Target, an SMI1/KNR4 family protein from Actinomycetes: MNAFTRDGFVAWMERLAHLPWPMTLDAFTDLAPELGWHFTGYQYSFTADFAAGTRKVVVIDNEAGDVHTISFVLAKPSLEGVELLTELNDFFSSYVAAASETWGPPIRTVQGRNPVAAWTLPQACITEITRSEEKIHAKFLTPQGARFY

Starting design, a 72-residue minibinder: SDEEIIEKRVQQGRALLAEAKREKLTNDAVIHIIQSFLSDVQEAFVDKGIKPEVFDEVKSRVRKLLREYLAQ

The predicted pose of the binder on its target:
Amino acid sequence: MNAFTRDGFVAWMERLAHLPWPMTLDAFTDLAPELGWHFTGYQYSFTADFAAGTRKVVVIDNEAGDVHTISFVLAKPSLEGVELLTELNDFFSSYVAAASETWGPPIRTVQGRNPVAAWTLPQACITEITRSEEKIHAKFLTPQGARFY
Amino acid sequence: SDEEIIEKRVQQGRALLAEAKREKLTNDAVIHIIQSFLSDVQEAFVDKGIKPEVFDEVKSRVRKLLREYLAQ
């Protein structure tokens, strides 16, 4: 399994939550090298060299031009097949525990085939994680995105 | 083709708005759903190497649908 550690997940969400929001896409692109993220030149996507491996990160603004969501994969199976759903469930539970210890109880949960959990972070940011049958995906919402959550 | 890709995603956005109306969701919830949908479409298009202009057109048309919805 190619996955963030629970501490790495929390640390990155904390780092994003402390950025100087609001930011335009251009302002974020100028800041991205300080995060170790490299603009691909393509649709405000970046490559980020995390400890868990290189990830593609996408960033989207609202009509006012302010970044509202940053998203990337936390956990994805390796190319060699295994009991993937059990392992994904274990990682998801670990992320939920770490997030809950850090930010308090989730503000939203969805049970079932594609479970979801979300938390309020400092400065009114939100992190939402979703476990599909194939991966665990994170959406980080800036204060500008989170206000509609 | 590019137009087929655009129209498929715009129709998905239209369907989300129709469902939101049936469920009587708040305007804030509808804005969130559309913003989340556009983020998901962007990520999918980046993964598939689809031209940026194609996503920009989806974004523009879906945002127009959202504006029309909120004006009702």

The target site centers on β-strands carrying Val58, Val59, Ile60, Asp61, His68 and Lys139, bordered by loops containing Gln43 and Glu63 and a helix bearing Phe148. The binder lays its second and third helices across this surface. All structures and changes in binding described here are computer predictions, not measurements. Each mutant is built on and compared with the baseline, the best design up to that point.

I31V/S36Y/Q42Y makes the modelled interaction much weaker. In the baseline, binder Ile31 rests on target Phe148, binder Ser36 hydrogen-bonds to target Lys139, and binder Gln42 bonds to the backbone of target Gln43 and Val59. The mutant has no reliable placement, but the tyrosines may be too bulky to keep those bonds.

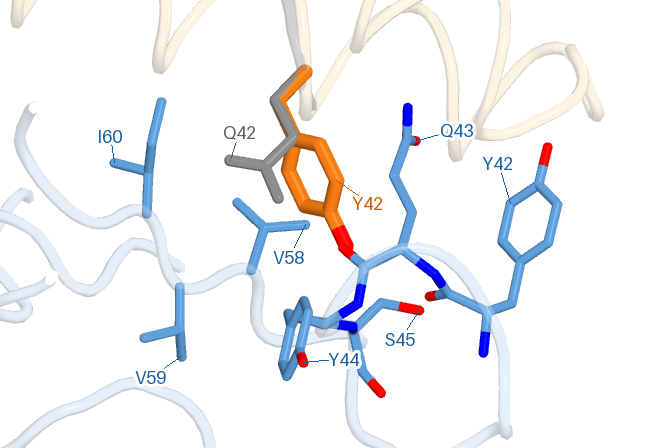
Q42Y on the baseline pose near target Gln43, Val58 and Val59, with the old side chain gray, the new one orange and target residues blue. Here and below, any dashes link polar atoms that lie close in one sampled model; the text follows the consensus of the predictions, so the two can differ.

D28G/S36L/F55Y is strongly disfavored by the calculation. Glycine removes the side chain that touched target Phe148, leucine cannot offer serine's hydroxyl to target Lys139, and tyrosine adds a polar group to a ring that lay against target Gln43 and Ile60. With no dependable pose, the cause stays open.

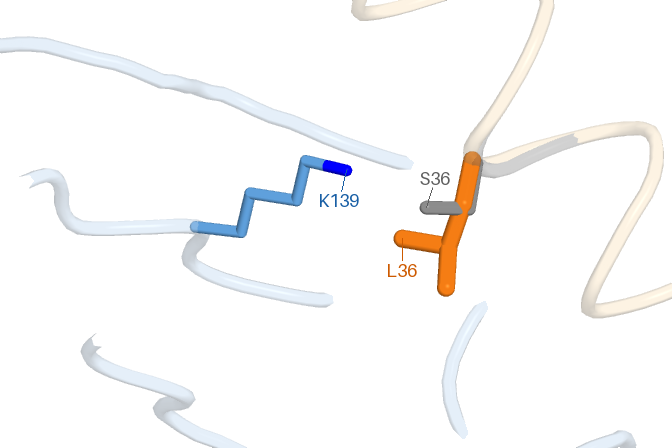
S36L on the baseline pose, beside target Lys139.

With Q35E/D40N/D47N, predicted affinity falls sharply, and the model cannot settle on a complex. Binder Asp40 formed a salt bridge with target Lys139, which neutral asparagine cannot do. That is a plausible cost, though the mutant also puts a charge where Gln35 met target His68 and removes one near target Lys56.

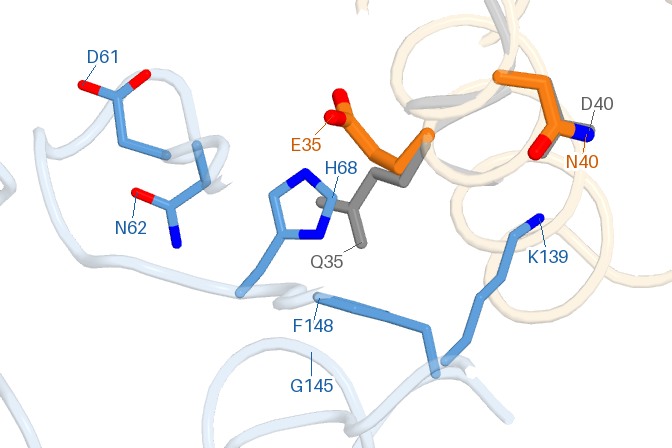
Q35E and D40N on the baseline pose, with target His68 and Lys139 among the neighbors.

Q42R/F55Y/R63N is predicted to diminish binding greatly. Binder Arg63 reached the backbone of target Asp61 and lay along target Asn62 and Glu63, a span that asparagine is probably too short to cover. The binder adopts a different pose, in which none of the new residues keeps steady contact with the target.

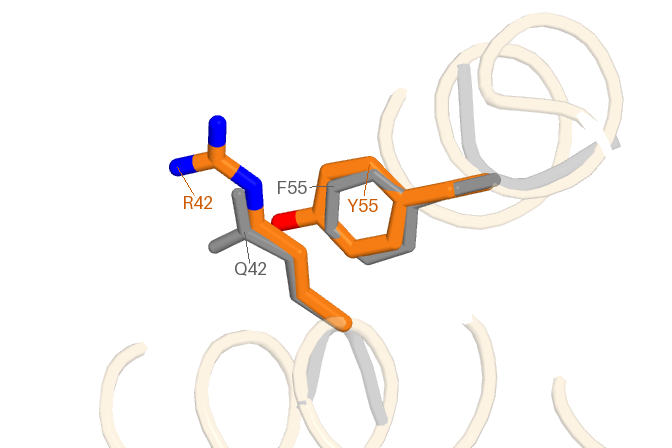
Q42R and F55Y, with the old binder overlaid on the new pose and no target residue close enough to draw.

For H32K/S39D/I50V, the modelled interaction is far weaker and the pose uncertain. Binder His32 lay against target Phe148 and Tyr149, and lysine has no ring to offer them. Binder Ser39 only grazed target Ile60 and its neighbors, where a partly buried aspartate could be costly. Binder Ile50 had no lasting contact to lose.

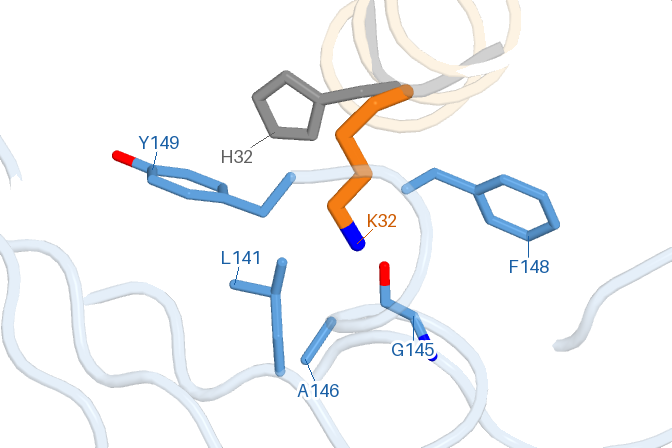
H32K on the baseline pose, near target Phe148 and Tyr149.

The calculation heavily disfavors Q42H/E43N/R67K. Binder Gln42 supplied bonds to the target backbone, Glu43 hydrogen-bonded to target His137, and Arg67 paired with target Glu63. Each replacement stays polar but changes the reach and geometry of the side chain. No convincing pose emerges to show which change matters.

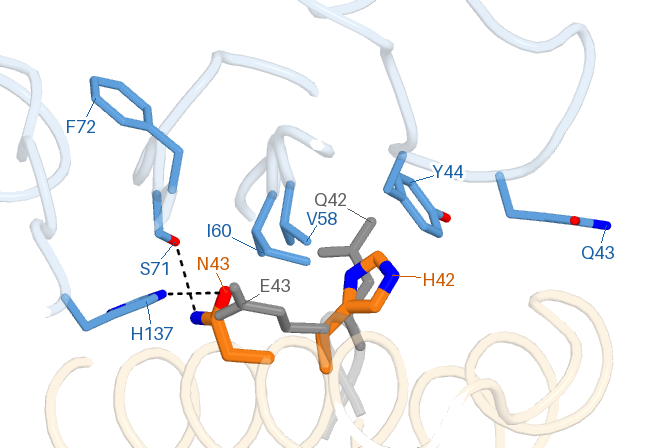
E43N and Q42H, with target Gln43, Val58 and His137 among the residues drawn.

D28T/S36D/L38I brings a steep fall in predicted affinity. Aspartate at 36 could in principle pair with target Lys139, as serine did through hydrogen bonding, but the model finds no reliable complex. The other mutations, near target Phe148 and Ile60, introduce β-branched residues, which tend to suit a helix less well than unbranched ones.

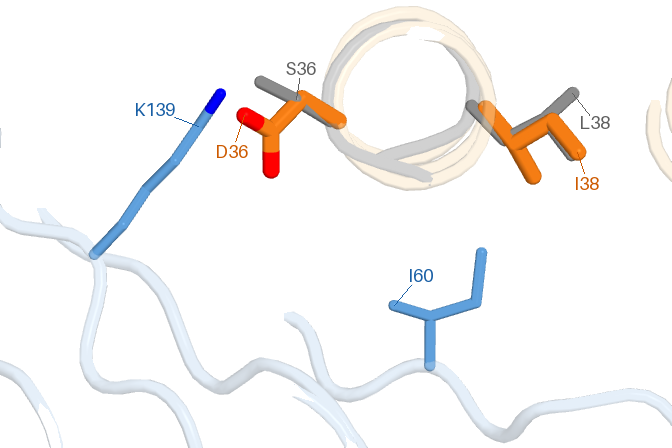
S36D and L38I on the baseline pose, with target Lys139 and Ile60.

K51E/P52V/F55M leaves the modelled interaction much weaker. Binder Glu51 gains a backbone hydrogen bond to target Gln43, and Val52 still touches that residue but loses proline's contact with target Tyr42. Met55 does not hold the contacts that phenylalanine made with target Gln43 and Ile60. The lost packing seems to outweigh the new bond.

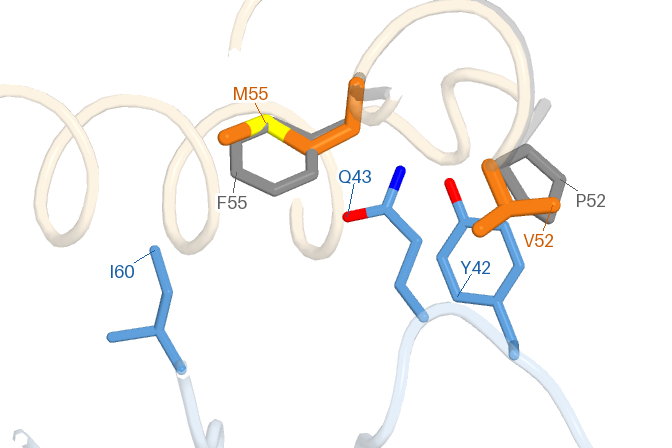
P52V and F55M, with target Tyr42, Gln43 and Ile60.

S36D/Q42L/E43A is predicted to boost binding. Binder Asp36 turns serine's hydrogen bonding with target Lys139 into a salt bridge, despite sitting near the like charge of target Glu128. Leu42 gives up glutamine's backbone bonds and nestles against target Tyr44, Val58 and Ile60, a nonpolar patch that suits it. Ala43 loses the bond to target His137 and only brushes Val58, while binder Asp56 and Lys59 gain hydrogen bonds to target Tyr44.

S36D also appeared in a disfavored mutant, so its effect evidently depends on its companions. All three mutations pass into the new baseline.

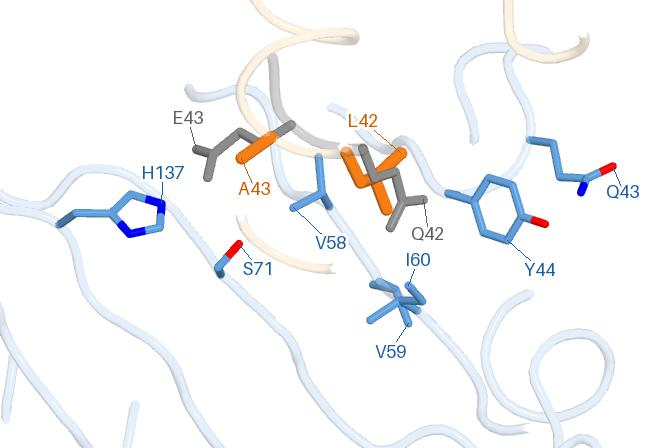
Q42L and E43A, with target Tyr44, Val58, Ile60 and His137 among their neighbors.

Against this baseline, L42Y/A43L/F55H lowers predicted affinity sharply. Binder Leu42 and Ala43 both sat by target Val58, and enlarging them together may crowd the strand. Histidine is also more polar than the Phe55 that lay on target Tyr44 and Ile60. The mutant's pose is too uncertain to confirm either explanation.

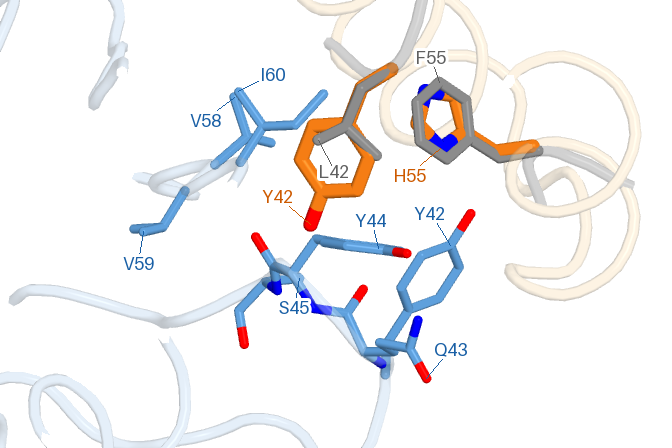
L42Y and F55H on the baseline pose, near target Tyr44, Val58 and Ile60.

D36A/L42M/R63K is strongly disfavored and yields no dependable pose. Alanine removes the salt bridge to target Lys139, and methionine puts a more flexible chain on the patch around target Val58. Lysine keeps the charge of binder Arg63 but lacks its broad guanidinium group, which may matter for bonding to the backbone of target Asp61.

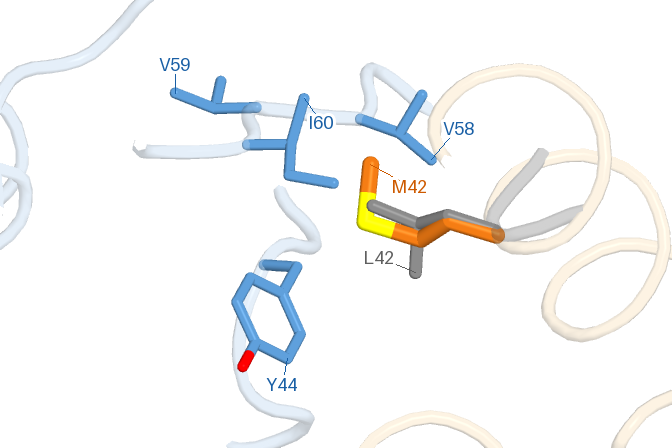
L42M on the baseline pose, with target Tyr44, Val58, Val59 and Ile60.

With S39L/L42K/P52D, the modelled interaction gets stronger. Where binder Ser39 hardly reached the target, Leu39 fits against target Val58, Val59, Ile60, Thr69, Ser71 and Lys139, apparently filling unused space. Lys42 trades some of leucine's packing for hydrogen bonds to the backbone of target Gln43 and Val59, while its hydrocarbon stem still lies on Val58. Asp52 keeps proline's contact with target Tyr42 and adds bonds to both the backbone and side chain of target Gln43.

Elsewhere, the contacts of binder Phe55, Asp56 and Lys59 with target Tyr44 disappear. In exchange, binder Gln35 bonds to the backbone of target Asp61, binder Arg63 forms a salt bridge with that residue, and binder Leu38 meets target Ile60. The gain belongs to the three mutations jointly, and this mutant becomes the baseline.

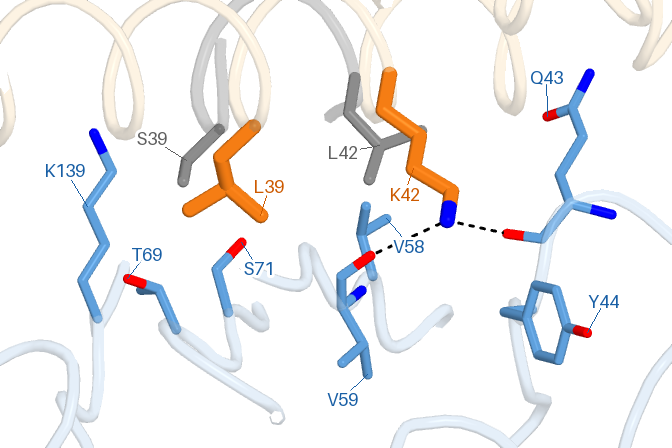
S39L and L42K, with target Gln43, Val58, Val59, Thr69, Ser71 and Lys139 among the residues drawn.

D28Y/H32M/D52Y is predicted to diminish binding substantially. Binder Tyr28 still touches target Phe148, and Met32 adds target His68 and Leu141 to histidine's contacts. However, Tyr52 only rests on target Tyr42 and Gln43, without aspartate's hydrogen bonds. Binder Leu39 also loses target Val59, and binder Val46 loses target Ser45. Extra packing at one end apparently cannot offset looser contact at the other.

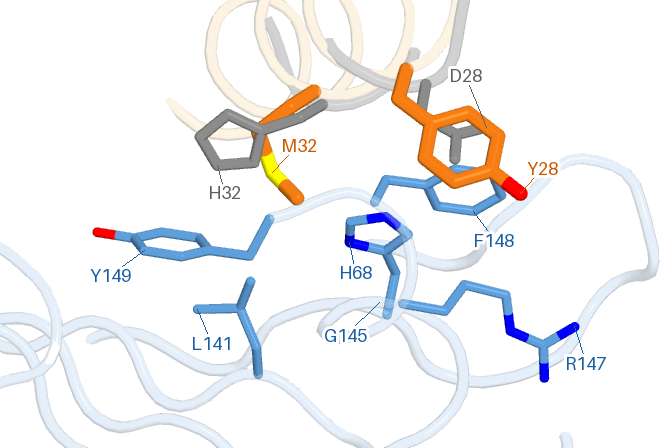
H32M and D28Y, near target His68, Leu141, Phe148 and Tyr149.

Predicted affinity drops steeply with D28N/D36E/K42Q, and no trustworthy pose remains. Asparagine neutralizes the residue beside target Phe148, glutamate lengthens the acid paired with target Lys139, and glutamine removes the charge that faced the backbone of target Gln43 and Val59. Glutamine bonded there in the starting design, so the contacts do not readily explain so large a loss.

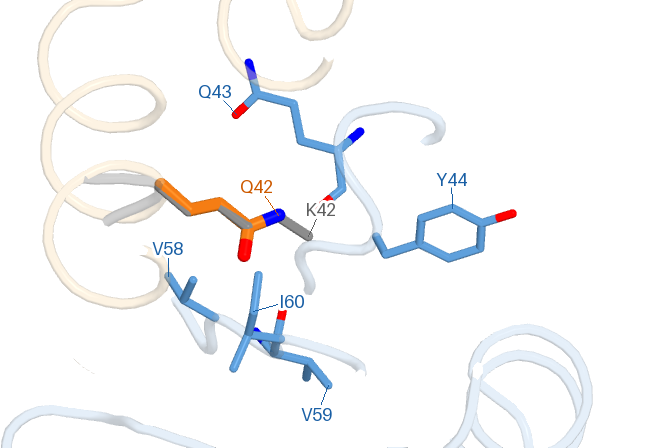
K42Q on the baseline pose, near target Gln43, Val58 and Val59.

Q35N/L39S/R63H makes the modelled interaction far weaker. Binder Gln35 and Arg63 both bonded to target Asp61, and Leu39 covered the neighboring strands. All three replacements are smaller, and none keeps steady contact as the binder moves to another pose. Shortening these central side chains together probably leaves too little to hold it in place.

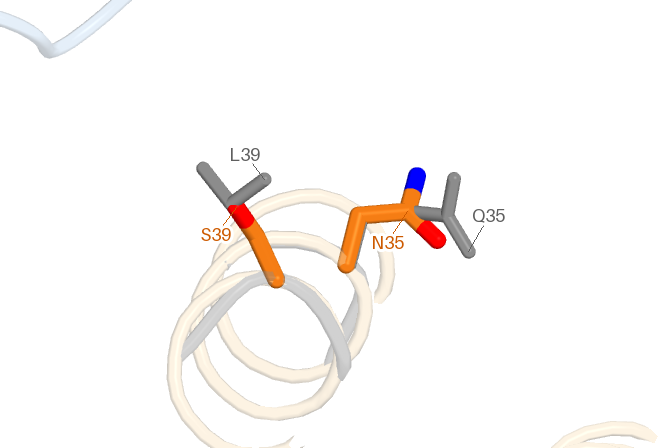
L39S and Q35N, with the old binder overlaid on the new pose and no target residue within drawing distance.

L38V/F45I/D52N is heavily disfavored by the calculation, with no secure placement. Valine may fall short of target Ile60, which binder Leu38 touched, and asparagine could alter the bonds that Asp52 made with target Gln43. Binder Phe45 scarcely met the target, so any effect of isoleucine may come through the binder's own packing.

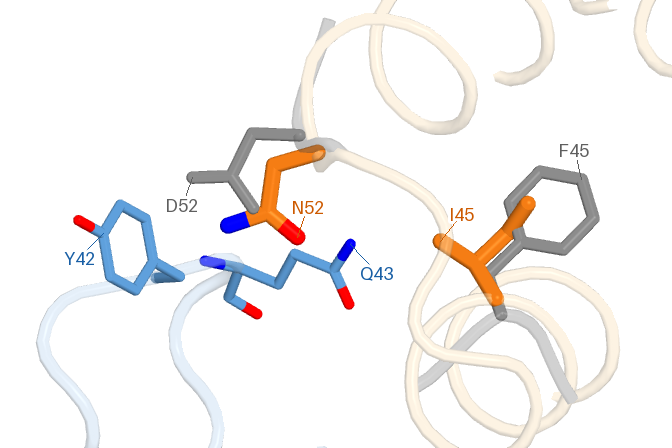
D52N and F45I on the baseline pose, with target Tyr42 and Gln43.

The best design overall carries S36D/S39L/Q42K/E43A/P52D. It is strongly favored over the start by the calculation, and its interface is predicted with confidence.

Final design: SDEEIIEKRVQQGRALLAEAKREKLTNDAVIHIIQDFLLDVKAAFVDKGIKDEVFDEVKSRVRKLLREYLAQ

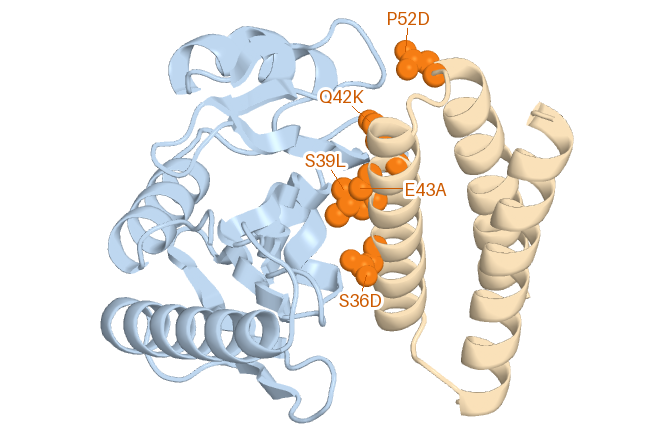
The final complex, with the target pale blue, the binder pale orange and side chains that differ from the start as orange spheres.

The predictions favor a binder that covers the strands around target Val58 and Ile60 with nonpolar side chains: Leu39 at the center, flanked by Leu38, Phe55 and a small Ala43. Around these, they favor acids at binder positions 36 and 40 for target Lys139, and at 47 for target Lys56. Binder Gln35, Lys59 and Arg63 engage target Asp61, and binder Arg67 pairs with target Glu63. Lysine at 42 and aspartate at 52 supply hydrogen bonds around target Gln43, while binder Asp28, Ile31 and His32 rest on target Phe148.

The predictions disfavor mutants with aromatic rings or arginine at binder position 42, shorter side chains at 63, replacements for Asp28 or Phe55, or changes that strip the hydrogen bonds from Asp52. Because every mutant combines several mutations, these preferences describe combinations and remain tentative for any single residue.